User: The target is a DUF1161 domain-containing protein: MFMKKLMLAVGLFAVAGSAFAAKPCEELKAEIDAKIKANGVPAYTLEIVDKGSVTDKKVVGTCDGGTKEIVYQRG

The starting design is an 82-residue minibinder: SAREIIRELENNSRQLNKMAENGDDDYEKFVRIARKALSLLKQLGADEEELEKVRRYIKNGSIYDVIDIIVKTVVKAELALQ

Predicted complex (target, then binder):
């Protein structure tokens, strides 16, 4: 009762909330792009990838319910 | 505050990027800026494994690797504050 109800309630809030799953990866990528520019990085790539599929670049965000992530590389 | 720490880190990354772009090889200047960034990363809650990487990058003069850790940390912290 309590564990299954809590999981469903968290899942419903996650679906209804913007922090977990509502934001498309492309929208999150655009937000991250602006933040990296504020750090003065002149050239970089941002890429939406399946979680854990790229290990040689830095993870800067997660999206699509945690199934995808955005990776950053300077240059 | 967390927002002030983030702003300071952004200033640090801009300074380091300017050094790299200008070919400024003043190691003591790099260390000064990077050690301030290290302290700020610790205050922002970076774990000890990440802080140890930063210490090694400072020792090795790896300016671009320091920038990349600051950028990653600042971006993730700013997203968490939204």
């Amino acid at each position: 009762m309590f564990m299954k109800k809590l999981m469903l309630a968290v899942g419903l809030f996650a679906v209804a909330g913007s922090a977990f799953a509502a934001k498309p990866c492309e929208e999150l990528k655009a937000e991250i792009d602006a933040k990296i520019k504020a750090n003065g990085v002149p050239a970089y790539t941002l890429e939406i990838v399946d979680k854990g599929s790229v290990t040689d670049k830095k993870v800067v965000g997660t999206c699509d319910g945690g199934t995808k992530e955005i990776v950053y590389q300077r240059g | 505050s967390a927002r002030e720490i983030i702003r300071e880190l952004e200033n640090n990354s801009r300074q380091l990027n300017k050094m790299a772009e200008n070919g400024d090889d003043d190691y003591e200047k790099f260390v000064r800026i990077a050690r301030k960034a290290l302290s700020l990363l610790k205050q922002l809650g970076a774990d000890e494994e990440e802080l140890e990487k930063v210490r090694r990058y400072i020792k090795n003069g790896s300016i671009y690797d320091v920038i990349d850790i600051i950028v990653k940390t600042v971006v993730k912290a700013e997203l968490a504050l939204q």

Where do they meet?

Reply: Every structure and binding effect described here is predicted rather than measured. Binder helix 4 lies across the target's Leu28, Ile32 and Ile36, on a helix, and Val60 and Tyr72, on strands. The target's positively charged Lys35, Lys58 and Arg74 border this hydrophobic patch. Binder helix 1 meets target Asn39 and the loop after it.

User: What does S13L/L79Q do?

Reply: Predicted affinity rises, making this variant the current lead. In helix 1, Leu13 gives up serine's hydrogen bonds to target Asn39 but still rests against it. In helix 4, Gln79 keeps leucine's contact with target Leu28, loses Ile32 and Lys35, and hydrogen-bonds to the Val60 backbone. Binder Glu10 also engages target Lys35 and Asn39. Neither substitution can be credited alone.

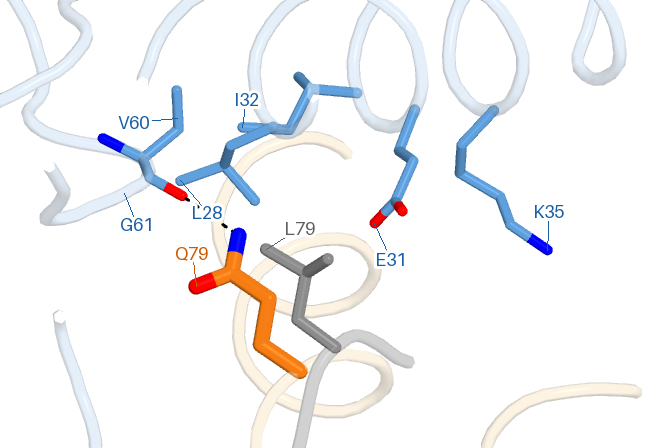
L79Q near target Leu28 and Val60, with the old side chain gray, the new one orange and target residues blue. Here and below, any dashes link polar atoms that lie close in one sampled model; the description keeps to bonds found in a majority of the models.

User: How does V75I fare?

Reply: It scores below the current lead. Isoleucine touches the same target residues as valine, Ile32, Ile36 and Val60, but other contacts disappear, including binder Val74 with target Lys35. The extra bulk may disturb how helix 4 sits.

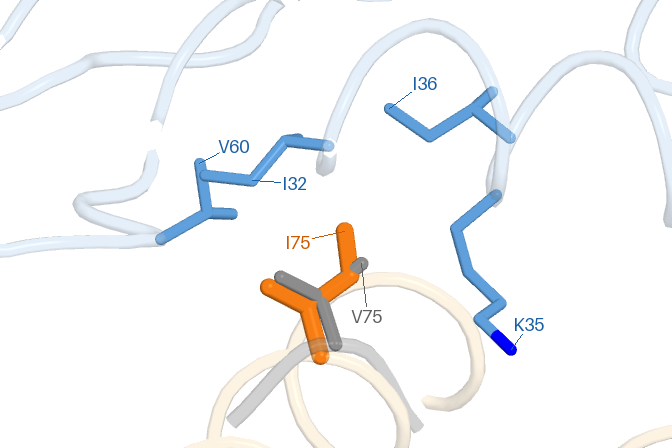
V75I among target Ile32, Ile36 and Val60.

User: And V75I/Q79N?

Reply: Predicted binding is reduced. Ile75 adds contact with target Lys35, and Asn79 hydrogen-bonds to that lysine, but glutamine's contacts with target Leu28 and the Val60 backbone are gone. Asparagine may be too short, although V75I is already unfavorable alone.

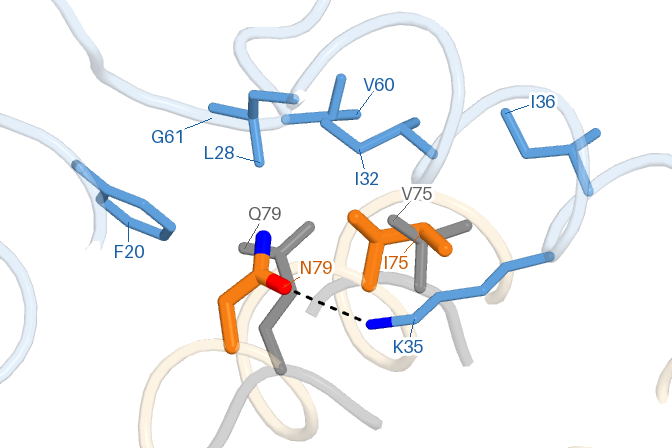
V75I/Q79N beside target Leu28, Lys35 and Val60.

User: What about K72I/Q79G?

Reply: Predicted affinity falls sharply. In helix 4, Ile72 keeps lysine's contacts with target Lys58 and Val60 and adds target Tyr72, while Gly79 makes no lasting contact. The binder shifts, bringing its Lys53 near target Lys58, where repulsion may add to the cost.

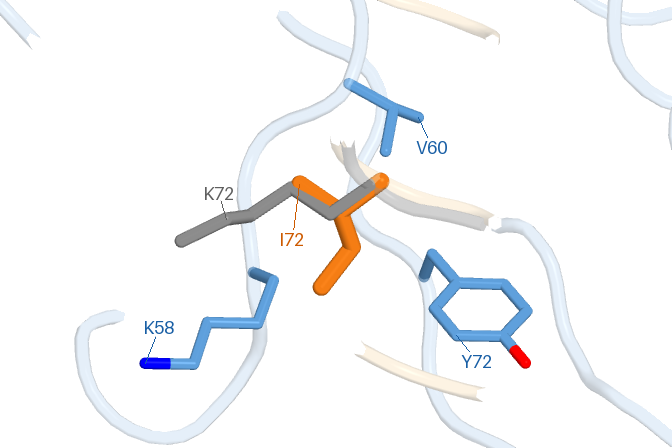
K72I near target Lys58, Val60 and Tyr72, with the old binder overlaid on the new pose.

User: What happens with I69V/Q79A?

Reply: The pair is computed to be unfavorable. Position 69, in helix 4, only grazes target Lys58 either way. Ala79 loses glutamine's hold on target Leu28 and Val60, a plausible cause that this variant does not isolate.

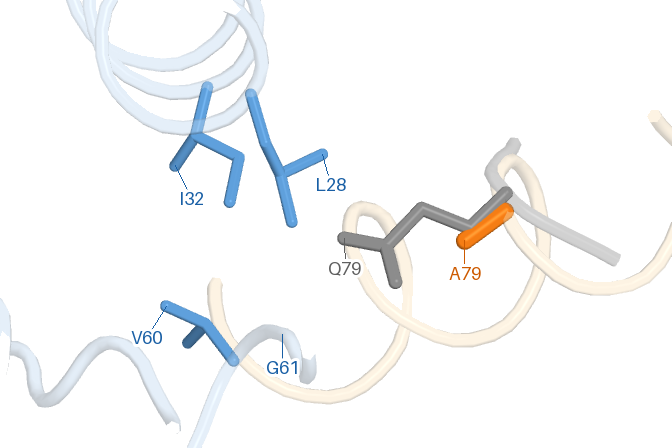
Q79A opposite target Leu28 and Val60.

User: How about Y64D/K76R?

Reply: Predicted affinity decreases. Along helix 4, Asp64 replaces tyrosine's packing against target Arg74 with a salt bridge, and Arg76 touches target Val60 as lysine does. These contacts do not explain the decline.

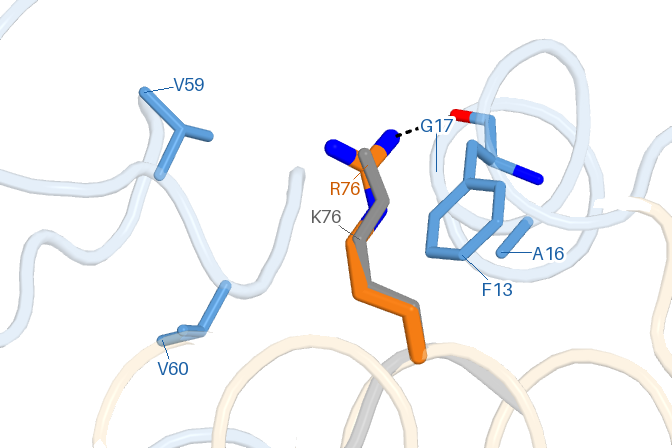
K76R near target Val59 and Val60, with the old binder overlaid on the new pose.

User: What does N17L do?

Reply: It scores far below the current lead, with no reliable placement on the target. Asn17, in helix 1, hydrogen-bonds to the target's Asn39 backbone and lies against Gly40 and Val41. Leucine's side chain cannot make that bond, which probably helps position the helix.

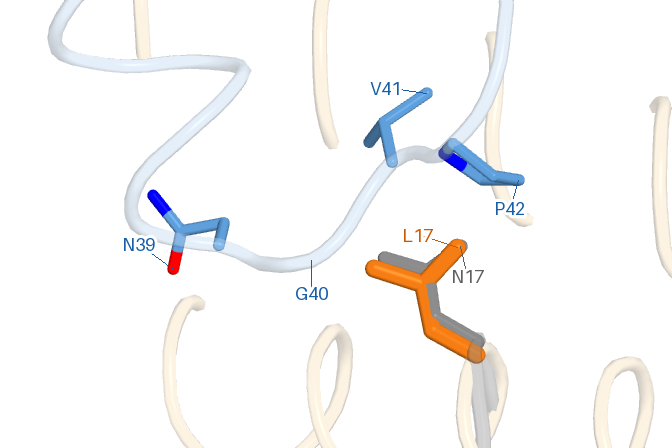
N17L overlaid on the earlier pose, near target Asn39, Gly40 and Val41.

User: And L13P?

Reply: Predicted binding is greatly reduced, and the bound arrangement becomes uncertain. Leu13 rests against target Asn39. Proline lacks the backbone amide hydrogen that helices rely on, so it may distort helix 1.

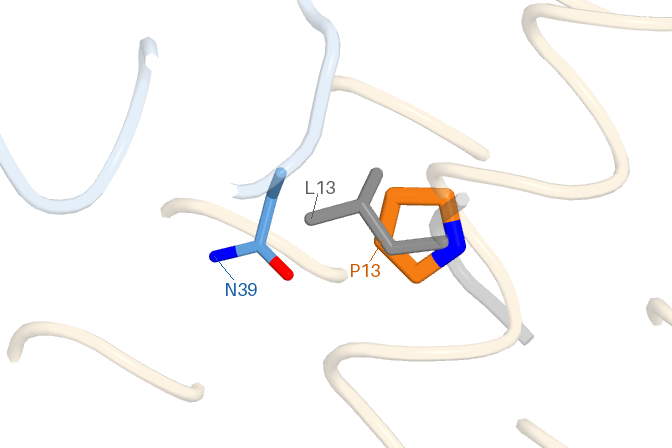
L13P overlaid on the earlier pose, beside target Asn39.

User: What about Y64D alone?

Reply: Predicted affinity falls, so this substitution is unfavorable even without K76R. Aspartate again trades packing for a salt bridge with target Arg74, while binder Val75 loses target Ile36. Pairing opposite charges may not repay the cost of stripping water from them.

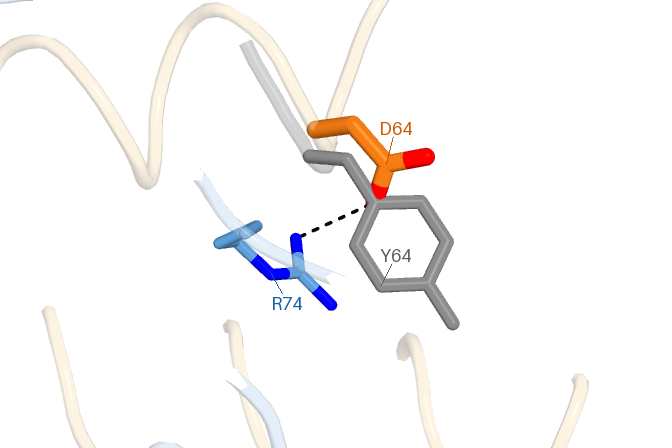
Y64D beside target Arg74.

User: How does E10R/V74I compare?

Reply: It is computed to be strongly unfavorable, leaving no dependable model of the complex. In the current lead, Glu10 of helix 1 forms a salt bridge with target Lys35 and a hydrogen bond with Asn39, while binder Val74 touches that same lysine. Arginine could repel it, and isoleucine could crowd it.

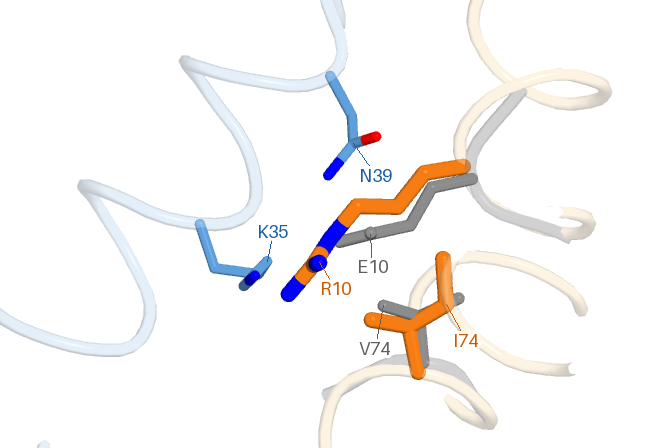
E10R/V74I overlaid on the earlier pose, near target Lys35 and Asn39.

User: And E10K/K72R?

Reply: Predicted affinity decreases steeply, and the binder's position is unresolved. Arg72 might disturb lysine's packing against target Lys58 and Val60. Both variants that reverse the charge of binder Glu10 fare badly, suggesting that its salt bridge matters, though each carries a second substitution.

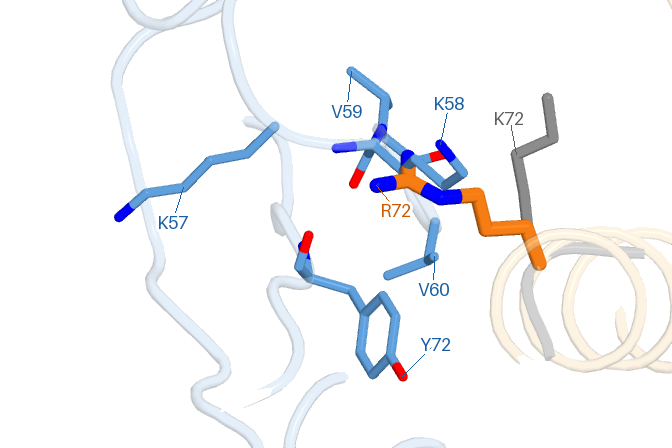
K72R overlaid on the earlier pose, near target Lys58, Val60 and Tyr72.

User: What happens with D68W?

Reply: It scores far below the current lead, without a convincing docked structure. Asp68, in helix 4, touches target Lys58, hydrogen-bonds to Tyr72 and forms a salt bridge with Arg74. Tryptophan removes the charge and is probably too bulky for this polar spot.

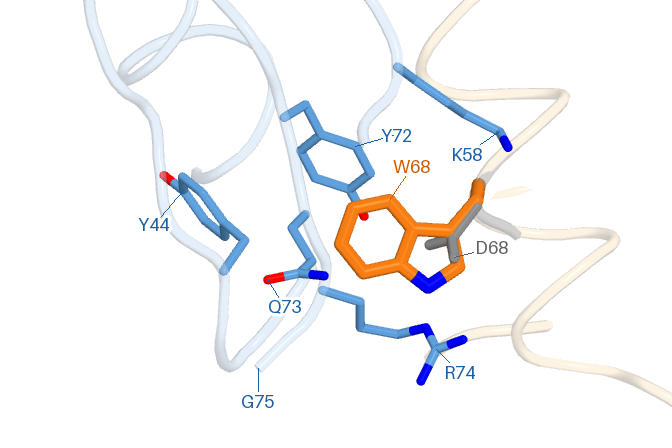
D68W overlaid on the earlier pose, among target Lys58, Tyr72 and Arg74.

User: How about L13F?

Reply: Predicted affinity falls a long way, and no trustworthy binding mode emerges. Phenylalanine is hydrophobic like leucine, but its rigid ring may not fit where leucine meets target Asn39.

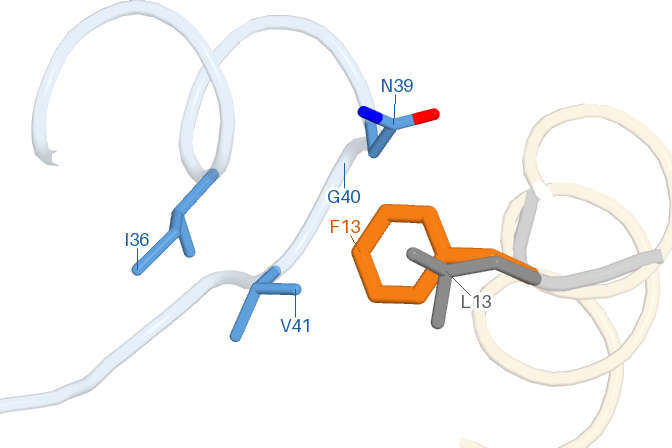
L13F overlaid on the earlier pose, near target Ile36 and Asn39.

User: What does Y64G do?

Reply: Predicted binding is improved, and this variant becomes the current lead. Tyrosine's packing against target Arg74 gives way to a hydrogen bond from the binder's backbone, a bond also present in the starting design. Glycine may let the arginine approach more easily than tyrosine or aspartate does.

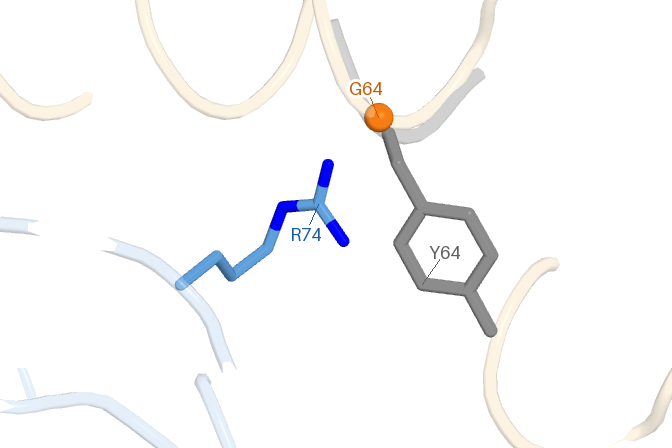
Y64G beside target Arg74.

User: And A46V/A77S?

Reply: Predicted affinity increases, so both substitutions join the current lead. Neither position 46, in a loop, nor position 77, in helix 4, touches the target consistently before or after, and binder Gln82 loses a hydrogen bond to target Lys23. The contacts leave the gain unexplained.

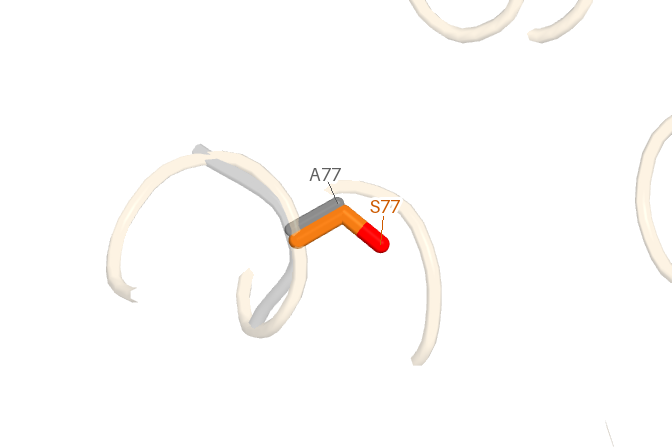
A77S, with no target residue close enough to draw.

User: How does T73V/E78D fare?

Reply: Predicted binding is essentially unchanged, and the current lead stays. In helix 4, position 73 remains off the interface, while Asp78 preserves glutamate's packing and salt bridge with target Lys35. Binder Val75 regains target Ile36 without evident benefit.

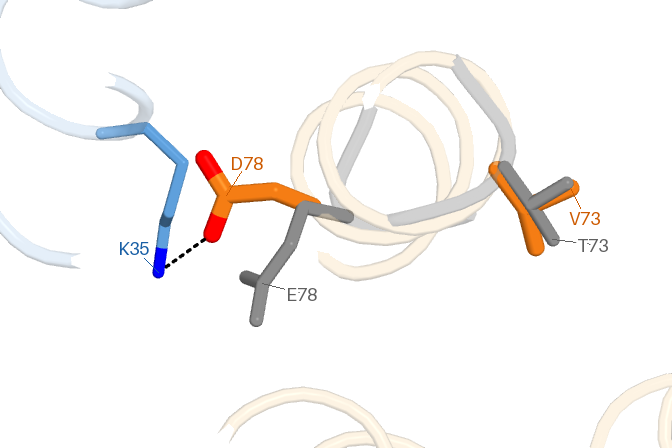
T73V/E78D with target Lys35.

User: What about V75N/E78D?

Reply: This pair is computed to be highly unfavorable, and the binder cannot be placed with confidence. Since E78D is tolerated alongside T73V, suspicion falls on Asn75, which would put a polar amide where valine meets the target's hydrophobic Ile32 and Val60.

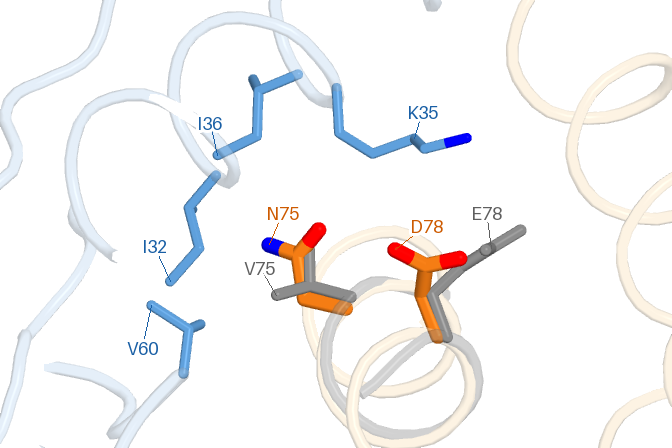
V75N/E78D overlaid on the earlier pose, near target Ile32, Lys35 and Val60.

User: And N17T/I69Y?

Reply: It scores below the current lead. Thr17 keeps target Gly40 but loses Val41 and the hydrogen bond to the Asn39 backbone. Tyr69, like isoleucine, only brushes target Lys58. Together with N17L, this suggests that asparagine's bond matters, though Tyr69 may contribute.

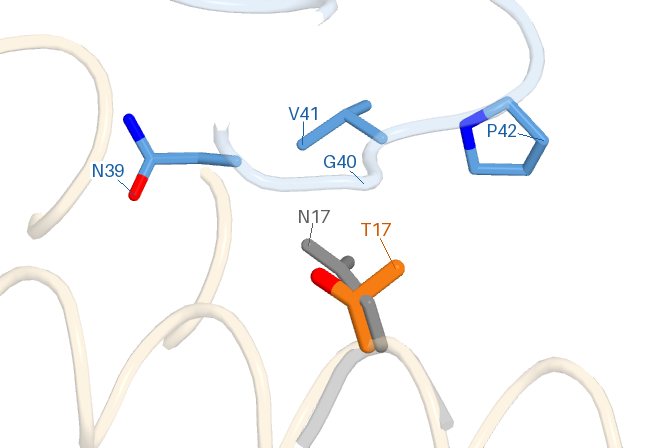
N17T beside target Asn39, Gly40 and Val41.

User: Which design is best overall?

Reply: The one carrying S13L/A46V/Y64G/A77S/L79Q, which scores far above the start and has a confidently predicted interface: SAREIIRELENNLRQLNKMAENGDDDYEKFVRIARKALSLLKQLGVDEEELEKVRRYIKNGSIGDVIDIIVKTVVKSEQALQ

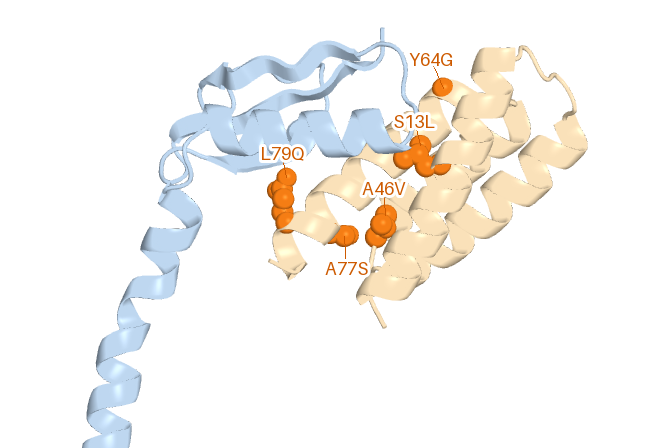
The final complex, with the target pale blue, the binder pale orange and side chains that differ from the start as orange spheres.

User: What does this target want from a binder?

Reply: The predictions favor a helix with a compact hydrophobic center and polar edges. Binder Val71 and Val75 cover target Ile32, Ile36, Val60 and Tyr72, with binder Lys72 and Lys76 also resting on target Val60. Acidic side chains suit the positive rim: binder Asp68 for target Arg74, and binder Glu10 plus either acid at position 78 for target Lys35.

They also favor hydrogen bonds involving backbone: from binder Asn17 and Gln79 to the main chain of target Asn39 and Val60 respectively, and between the main chain of binder Gly64 and target Arg74. Leucine fits at binder position 13.

In the binder, the predictions disfavor proline or phenylalanine at 13, leucine at 17, aspartate at 64, tryptophan at 68 and isoleucine at 75. Paired substitutions also argue, less directly, against a positive charge at 10, a polar side chain at 75 and a shorter one at 79.